Substitutions in a minibinder against an anti-sigma factor antagonist

The target is an anti-sigma factor antagonist from Pseudomonadota.

Target sequence: MQITEHVTAAAHVVAVEGQLDSNTSSQLEDVLCARMQAQAAVIVDLNRVPYVSSAGLRVLLKAAKIGRGAAHSLVLAGLAPRVLEVFEMSGFSSIFRIEPDLAAAEASLA

Starting minibinder sequence: DNSPLTPKELDARIDAQYDILDELDKALKASSDPDAVFNKMVALIKSKDYTPRLKALLINVVRVEVAAHAEYVSQ

In silico complex, binder last:
């Protein structure tokens, strides 16, 4: 799993590549939770993530909880079609702000 | 009950989903039988002091995630 970060005018972007599972989720947790504390808006770009396990979902929920407490925005961008389908079936769309790609996520924050 | 969630209710839902996903991850590590995992998780959810609406939601989350996990590991 690879994590890269960059800043745009609208948000701090955390881009993830690879599977988000029990073996990889703690690395994302450390980065994402720190950024949710520090930044008014964070985009998690999941365009290159083909699978998110229950452990990965916990990390995203923790980040959302931090954002709600700090009044900071969290946006999930670029969910793969199968990942998005699972999120929709599980009702996670009512918890997370989800956009089809990074550009749409940036636009939603402007 | 189709009422919109208040901010407090949404926070409680996030907390409950976080806890249940933690238990699901443990159960999936302990068993390769998706039906056994599902039944264990349903019993756990029913044992909690959750509203009926929240129990139904969490059972659905578990059902979907167990199926997604089974699909993933079969590759």
């Amino acid at each position: 799993m690879q994590i890269t970060e960059h800043v745009t005018a609208a948000a701090h972007v955390v881009a993830v590549e690879g599977q988000l599972d029990s073996n990889t989720s703690s690395q994302l947790e450390d980065v994402l939770c720190a950024r949710m504390q520090a930044q008014a808006a964070v985009i998690v770009d999941l365009n290159r993530v083909p699978y998110v396990s229950s452990a990965g979902l916990r990390v995203l929920l923790k980040a959302a909880k931090i954002g709600r407490g700090a009044a900071h925005s969290l946006v999930l961008a670029g969910l793969a079609p199968r990942v998005l389908e699972v999120f929709e079936m599980s009702g996670f769309s009512s918890i997370f702000r989800i956009e089809p790609d990074l550009a749409a996520a940036e636009a939603s924050l402007a | 009950d189709n009422s919109p969630l208040t901010p407090k209710e949404l926070d409680a839902r996030i907390d409950a989903q976080y806890d249940i996903l933690d238990e699901l991850d443990k159960a999936l590590k302990a068993s390769s039988d998706p039906d056994a995992v599902f039944n264990k998780m349903v019993a756990l959810i029913k044992s909690k002091d959750y509203t009926p609406r929240l129990k139904a939601l969490l059972i659905n989350v578990v059902r979907v995630e167990v199926a997604a996990h089974a699909e993933y590991v079969s590759q």

All structures and effects on binding described here are computed, and none has been tested by experiment.

Trial 1 applies D22->E + L24->T + H69->K to the starting design, the initial baseline. Binder D22 forms a salt bridge with target R58, while L24 and H69 graze target S54 and Y51, respectively. Predicted binding is reduced. E22 rests against R58, but the salt bridge passes to binder D25, and T24 and K69 make no lasting contact. Binder E65 also loses its contacts with target L57 and S90, so the cost may be partly indirect.

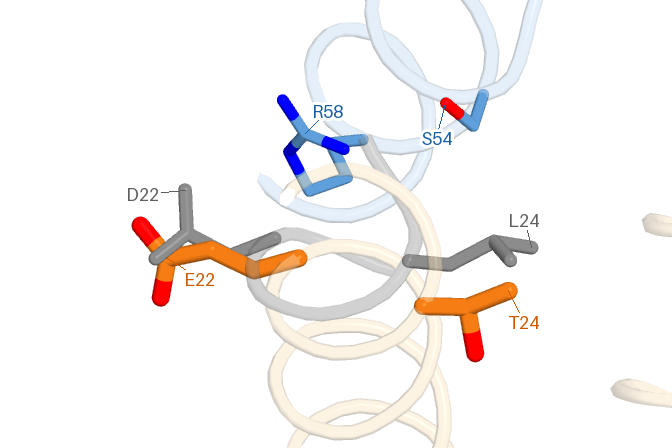
D22->E and L24->T near target S54 and R58, with old side chains in gray, new ones in orange and target residues in blue. Throughout, dashed lines are the polar contacts of just the one model drawn; the text counts only contacts that most of the models share.

Trial 2 tests I14->E + A68->Q, replacing residues that lie against target I95 and V86, respectively. Predicted binding is essentially unchanged, and the baseline stays. E14 forms a salt bridge with target R68, and Q68 adds contact with target Y51 and a hydrogen bond to the target's V52 backbone. These gains may be offset as binder P7 and L10 release R68.

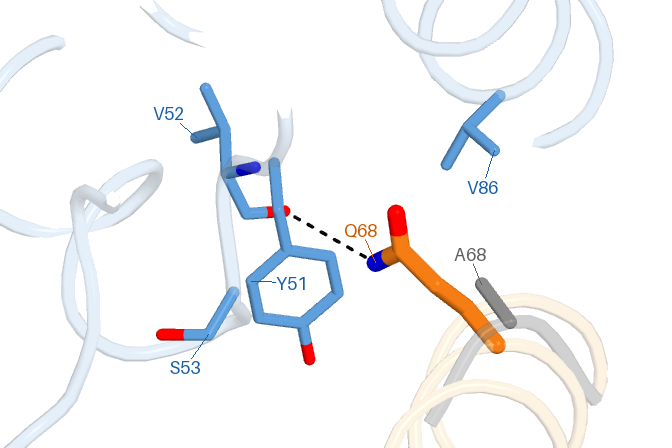
A68->Q beside target Y51, V52 and V86.

Trial 3 introduces Y18->D + E65->Y. Binder Y18 lies against target R58 and K62, and E65 touches target L57 and hydrogen-bonds to S90. Predicted binding is greatly reduced. D18 pairs with the charge of R58, and Y65 meets target L57, V86 and F92. These contacts apparently cannot replace the ring's packing at 18 or the hydrogen bond at 65, though either substitution could be responsible.

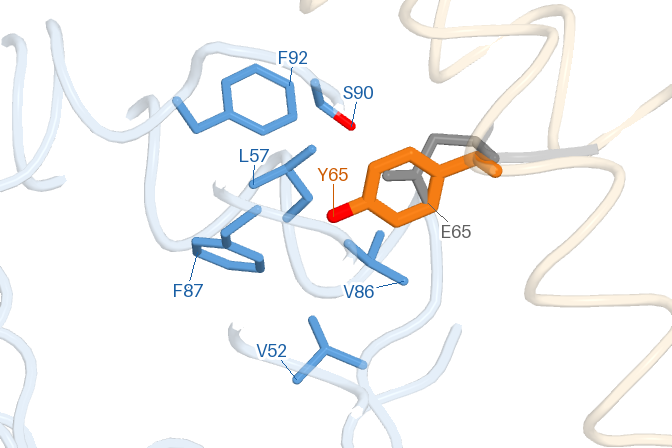
E65->Y among target L57, V86, S90 and F92.

Trial 4 makes D22->A + Y72->H. Binder D22 is salt-bridged to target R58, and Y72 rests on target Q19 and Y51, hydrogen-bonding to the former. Predicted binding is improved, and this variant becomes the baseline. A22 still touches R58, which now forms a hydrogen bond with the backbone of binder Y18. H72 keeps the Q19 bond and the Y51 contact. The smaller alanine may let the arginine settle against the binder's first helix, but this trial does not separate the two substitutions.

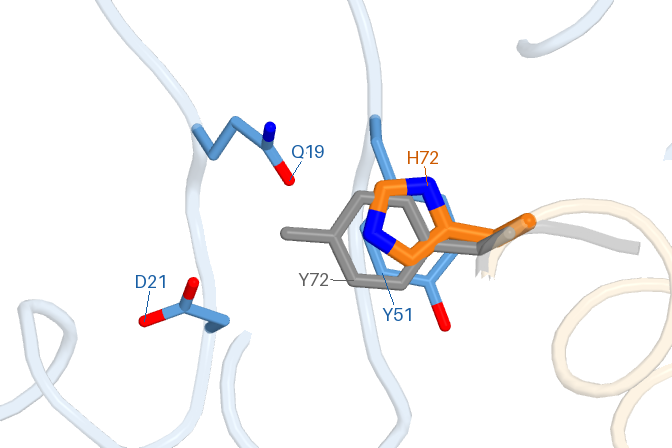
Y72->H beside target Q19 and Y51.

Trial 5 combines A30->E + H72->Y. Binder A30 has no stable contact with the target, and H72 engages target Q19 and Y51. The pair reduces predicted binding. Y72 recovers its original contacts, while the bond from the binder's Y18 backbone to target R58 disappears. Since E30 also stays off the interface, histidine is probably preferred to tyrosine at 72, although the local contacts do not show why.

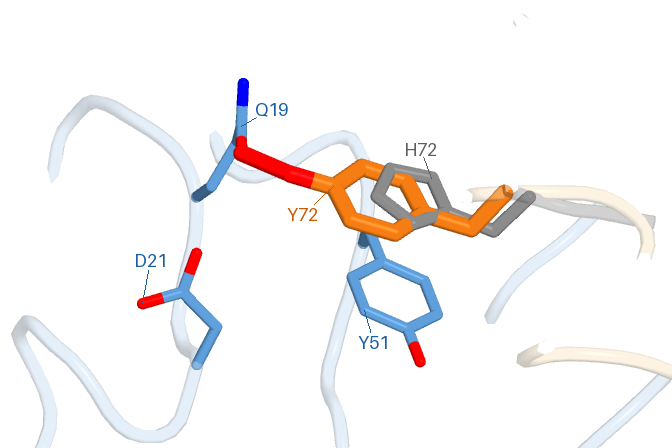
H72->Y beside target Q19 and Y51.

Trial 6 tests L10->I + R13->F + Q17->S in the first helix. Binder L10 touches target R68. R13 hydrogen-bonds to target S94 and the G91 backbone and leans on I95, while Q17 only brushes target L61, F92 and I95. Predicted binding is improved, and all three substitutions join the baseline. I10 keeps the R68 contact, F13 lies against F92 and I95, and S17 fits against L61 and F92. Closer packing over this hydrophobic patch plausibly outweighs the lost hydrogen bonds, with the credit belonging to the set.

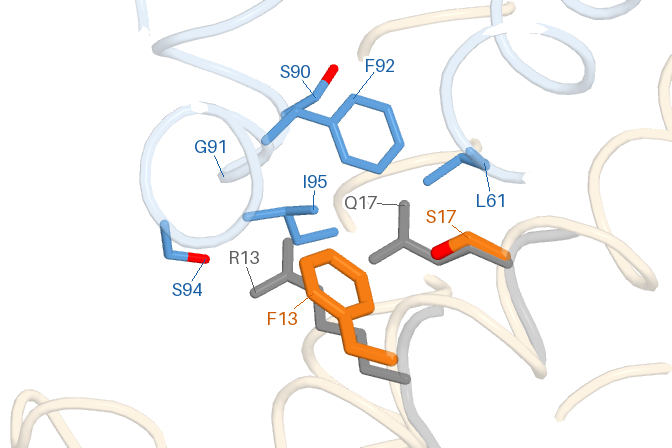
R13->F and Q17->S near target L61, F92, S94 and I95.

Trial 7 introduces D11->K + Y18->I + A30->E. Binder D11 has a salt bridge to target R68, Y18 hydrogen-bonds to target R58 and lies along it and K62, and A30 is off the interface. The result is little change in predicted binding, and the baseline is kept. K11 scarcely reaches R68 and E30 remains unengaged, but I18 retains the backbone bond and contacts target R58, L61, K62 and K65. Broader nonpolar packing may compensate for the lost polar interactions.

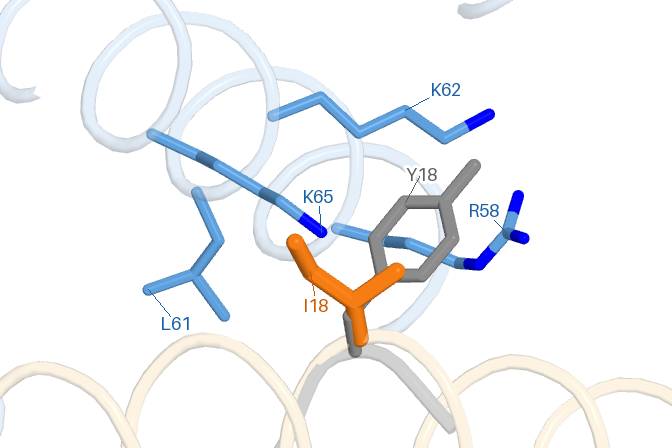
Y18->I among target R58, L61, K62 and K65.

Trial 8 makes F13->Q + Y18->R, replacing the rings that cover target F92 and I95 and target R58 and K62, respectively. Predicted binding is reduced. Q13 touches only I95, and R18 reaches target L61 and K62 but brings its positive charge close to that lysine. Charge repulsion and poorer coverage of F92 are both plausible causes.

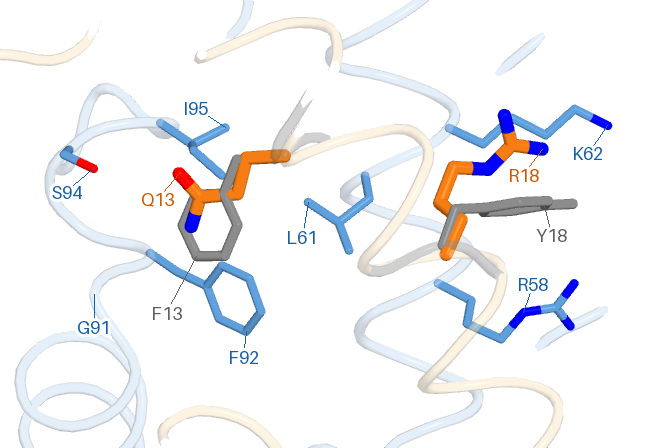
Y18->R and F13->Q near target R58, K62, F92 and I95.

Trial 9 combines F13->W + A68->I + H72->K. Binder F13 covers target F92 and I95, A68 touches target V86, and H72 engages target Q19 and Y51. Together they reduce predicted binding. W13 extends to target G91 and I68 stays on V86, while K72 loses the Q19 bond. Binder S17 and L21 lose contact with target L61 and L57, respectively, suggesting that the added bulk disturbs the surrounding fit.

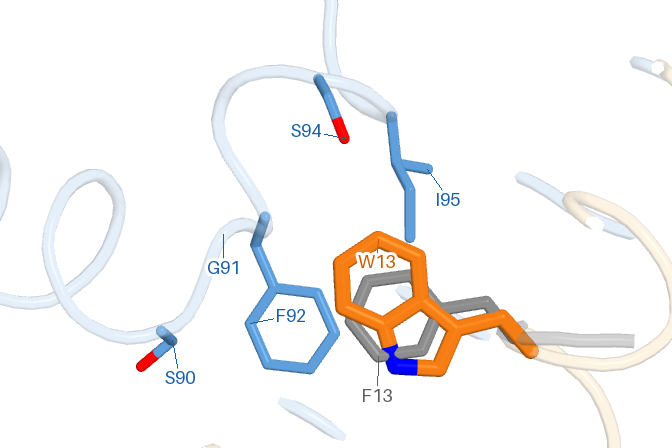
F13->W beside target G91, F92 and I95.

Trial 10 tests V64->L + H72->F in the third helix. Binder V64 sits against target V86, M89 and S90, and H72 touches target Y51 and bonds to Q19. Predicted binding is about the same, so neither substitution is retained. L64 has the same partners as valine, and F72 rests on Q19 and Y51 without a hydrogen bond. Added packing around target G91, S94 and I95 may balance the losses, which include the bond from binder E65 to target S90.

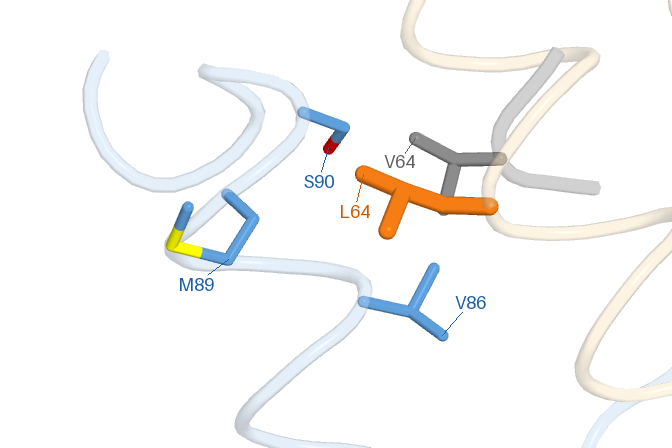
V64->L against target V86, M89 and S90.

Trial 11 introduces L5->Y + Y18->A. Binder L5, in a loop, grazes target S94, whereas Y18 lies along target R58 and K62. Here predicted binding is reduced. Y5 makes fuller contact with S94, but A18 hardly reaches the target, and binder S17 and A22 lose their contacts with target L61 and R58, respectively. Alanine is probably too small to cover the surface facing position 18.

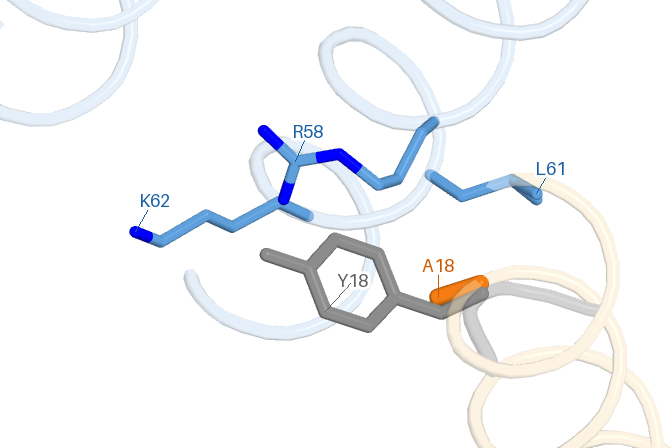
Y18->A near target R58, L61 and K62.

Trial 12 makes L21->Y + D25->L. Binder L21 nestles among target S54, L57 and R58, and D25 skims target S22, S54 and A55. Predicted binding is sharply reduced. Y21 additionally reaches target L61 and F92, and L25 rests on S54. However, binder Y18 loses its side-chain bond to R58, and binder A22 and E65 part from R58 and L57, respectively. The tyrosine may be too large for this site, gaining contacts at its neighbors' expense.

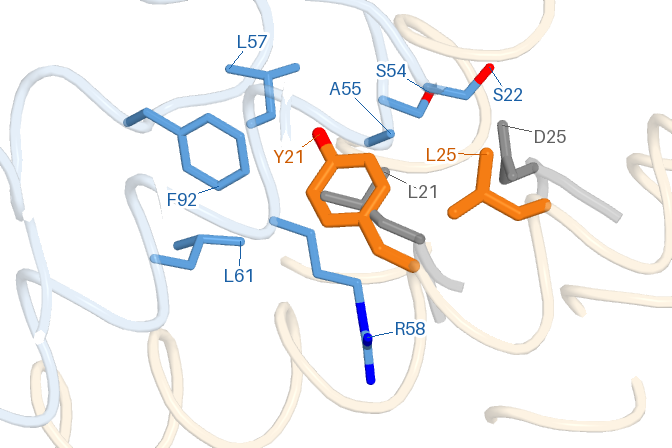
L21->Y and D25->L near target S54, L57, R58 and F92.

Trial 13 combines F13->P + N60->D. Binder F13 covers target F92 and I95, and N60 hydrogen-bonds to the backbone of target M89. A large reduction in predicted binding follows. Both new residues make only glancing contact, and binder E65 loses its bond to target S90. Proline tends to disrupt helices, and aspartate lacks the hydrogen-bond donor of asparagine, so either or both could account for the result.

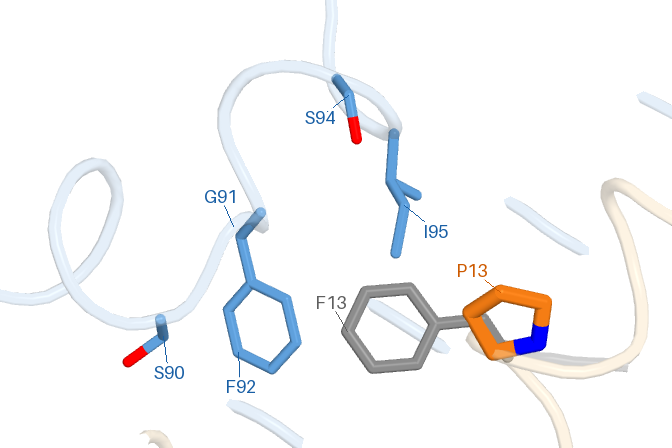
F13->P near target F92 and I95.

Trial 14 tests I10->V + F13->V + D15->A. Binder I10 touches target R68, F13 covers target F92 and I95, and D15 forms a salt bridge with target K65. Predicted binding is effectively unchanged, and the baseline stands. V10 keeps R68 and joins V13 on I95, while A15 makes no persistent contact. A smaller hydrophobic residue seems adequate at 13 in this combination, and the K65 salt bridge appears dispensable.

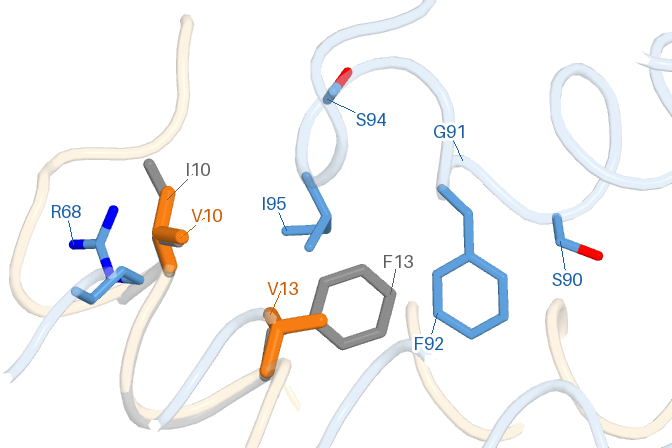
F13->V and I10->V near target R68, F92 and I95.

Trial 15 introduces D25->E + H72->K. Binder D25 skims target S22, S54 and A55, and H72 engages target Q19 and Y51. The pair leaves predicted binding about the same and is not carried forward. The longer E25 contacts S54 and A55 and hydrogen-bonds to the A55 backbone, which may make up for K72 keeping only the Y51 contact.

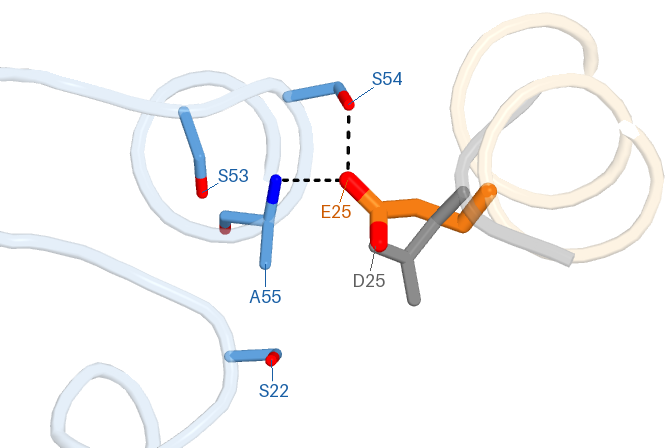
D25->E beside target S22, S54 and A55.

Trial 16 makes V61->Q + H69->L. Binder V61 rests on target F92, and H69 lightly touches target Y51. Predicted binding is reduced. The new residues keep those contacts, but binder F13 and S17 both lose F92. A longer, polar side chain at 61 may unsettle the packing around that ring, although a contribution from L69 cannot be excluded.

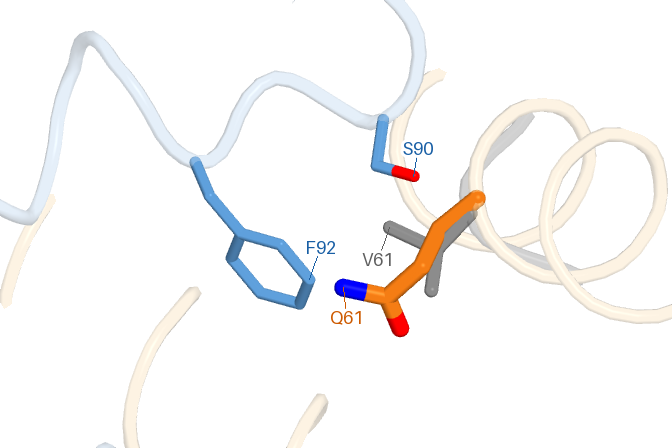
V61->Q beside target S90 and F92.

Trial 17 combines L21->I + H72->R. Binder L21 sits among target S54, L57 and R58, and H72 bonds to target Q19 and touches Y51. These substitutions reduce predicted binding. I21 has the same partners as leucine, and R72 hydrogen-bonds to Y51 in place of Q19. Elsewhere, binder Y18 loses its side-chain bond to R58, and binder V64 and E65 separate from target V86 and L57, respectively. Isoleucine's branching near the backbone or arginine's length may shift how the helices sit.

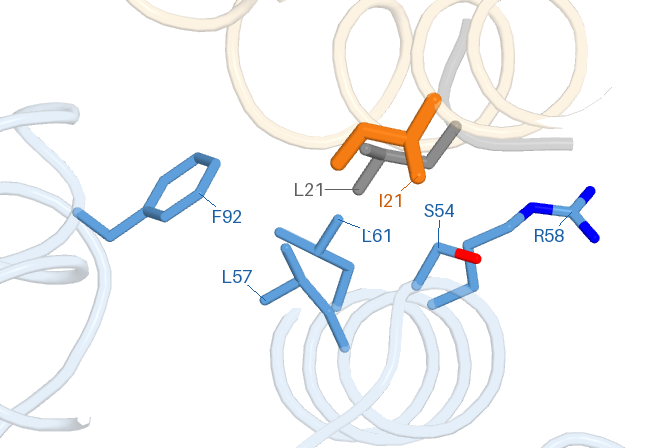
L21->I among target S54, L57 and R58.

Trial 18 tests I10->S + L24->Y. Binder I10 leans on target R68, and L24 brushes target S54. Predicted binding is largely unchanged, and the baseline remains. S10 hydrogen-bonds to R68, Y24 rests on S54, and binder D25 gains a salt bridge to target R58. Binder P7 and Y18 lose their hydrogen bonds to these arginines, so the exchanges probably cancel.

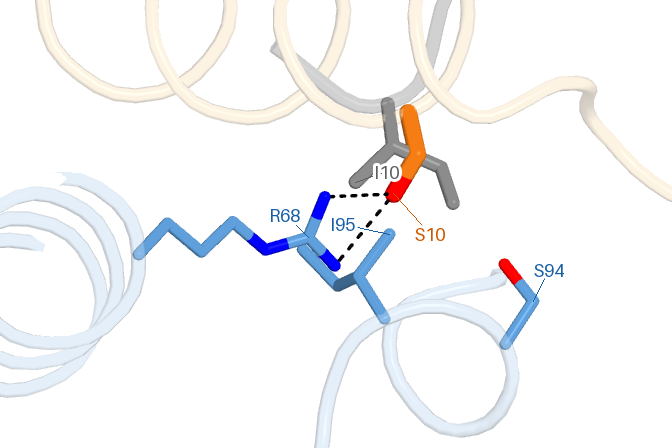
I10->S near target R68, S94 and I95.

Trial 19 introduces H69->Y + H72->S. Binder H69 grazes target Y51, while H72 lies against it and bonds to target Q19. Predicted binding is reduced. Y69 still hardly meets Y51, and S72 touches it but loses the Q19 bond. Other variants lose that bond with no net cost, so serine's small size or the change at 69 may also matter.

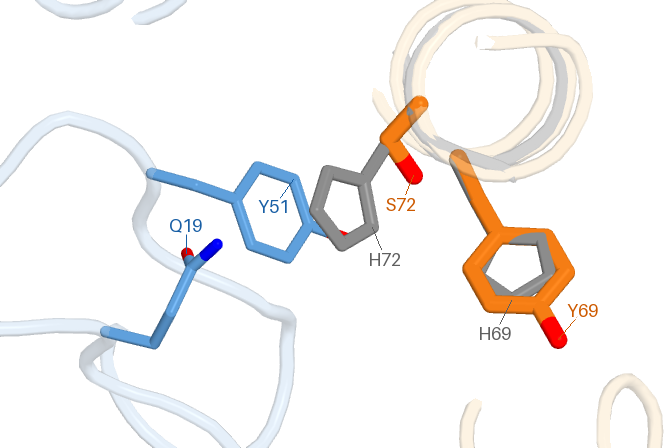
H72->S and H69->Y near target Q19 and Y51.

The best design overall is the baseline set in trial 6, which carries L10->I + R13->F + Q17->S + D22->A + Y72->H. Its predicted binding is greatly improved over that of the starting design, and its interface is modeled with confidence.

Final sequence: DNSPLTPKEIDAFIDASYDILAELDKALKASSDPDAVFNKMVALIKSKDYTPRLKALLINVVRVEVAAHAEHVSQ

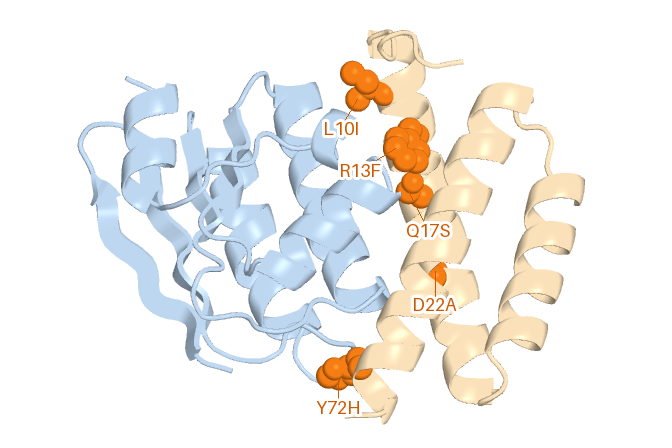
The final complex, with the target in pale blue, the binder in pale orange and side chains that differ from the start as orange spheres.

The predictions favor a binder whose first and third helices cover the target's hydrophobic surface at L57, L61, V86, M89, F92 and I95 without crowding it. Because the substitutions come in groups, preferences at single positions are inferences. On the binder's first helix, they point to a nonpolar residue such as phenylalanine or valine at 13, beside I14, with small residues at 17 and 22 and leucine at 21. Position 18 suits tyrosine or isoleucine, which can lie along the hydrocarbon portions of target R58 and K62. The salt bridges from binder positions 11, 15 and 22 appear replaceable.

On the binder's third helix, the favored design keeps N60 and E65 for hydrogen bonds to the target's M89 backbone and S90, with valine at 61 and valine or leucine at 64. Histidine at 72 suits target Q19 and Y51, although phenylalanine and lysine are tolerated in some combinations. The predictions disfavor sets that place proline at 13, a charged or very small residue at 18, tyrosine or isoleucine at 21, or glutamine at 61, and those that replace binder N60, E65 or H69. Extra contacts from a larger side chain are not expected to help when they displace those of its neighbors.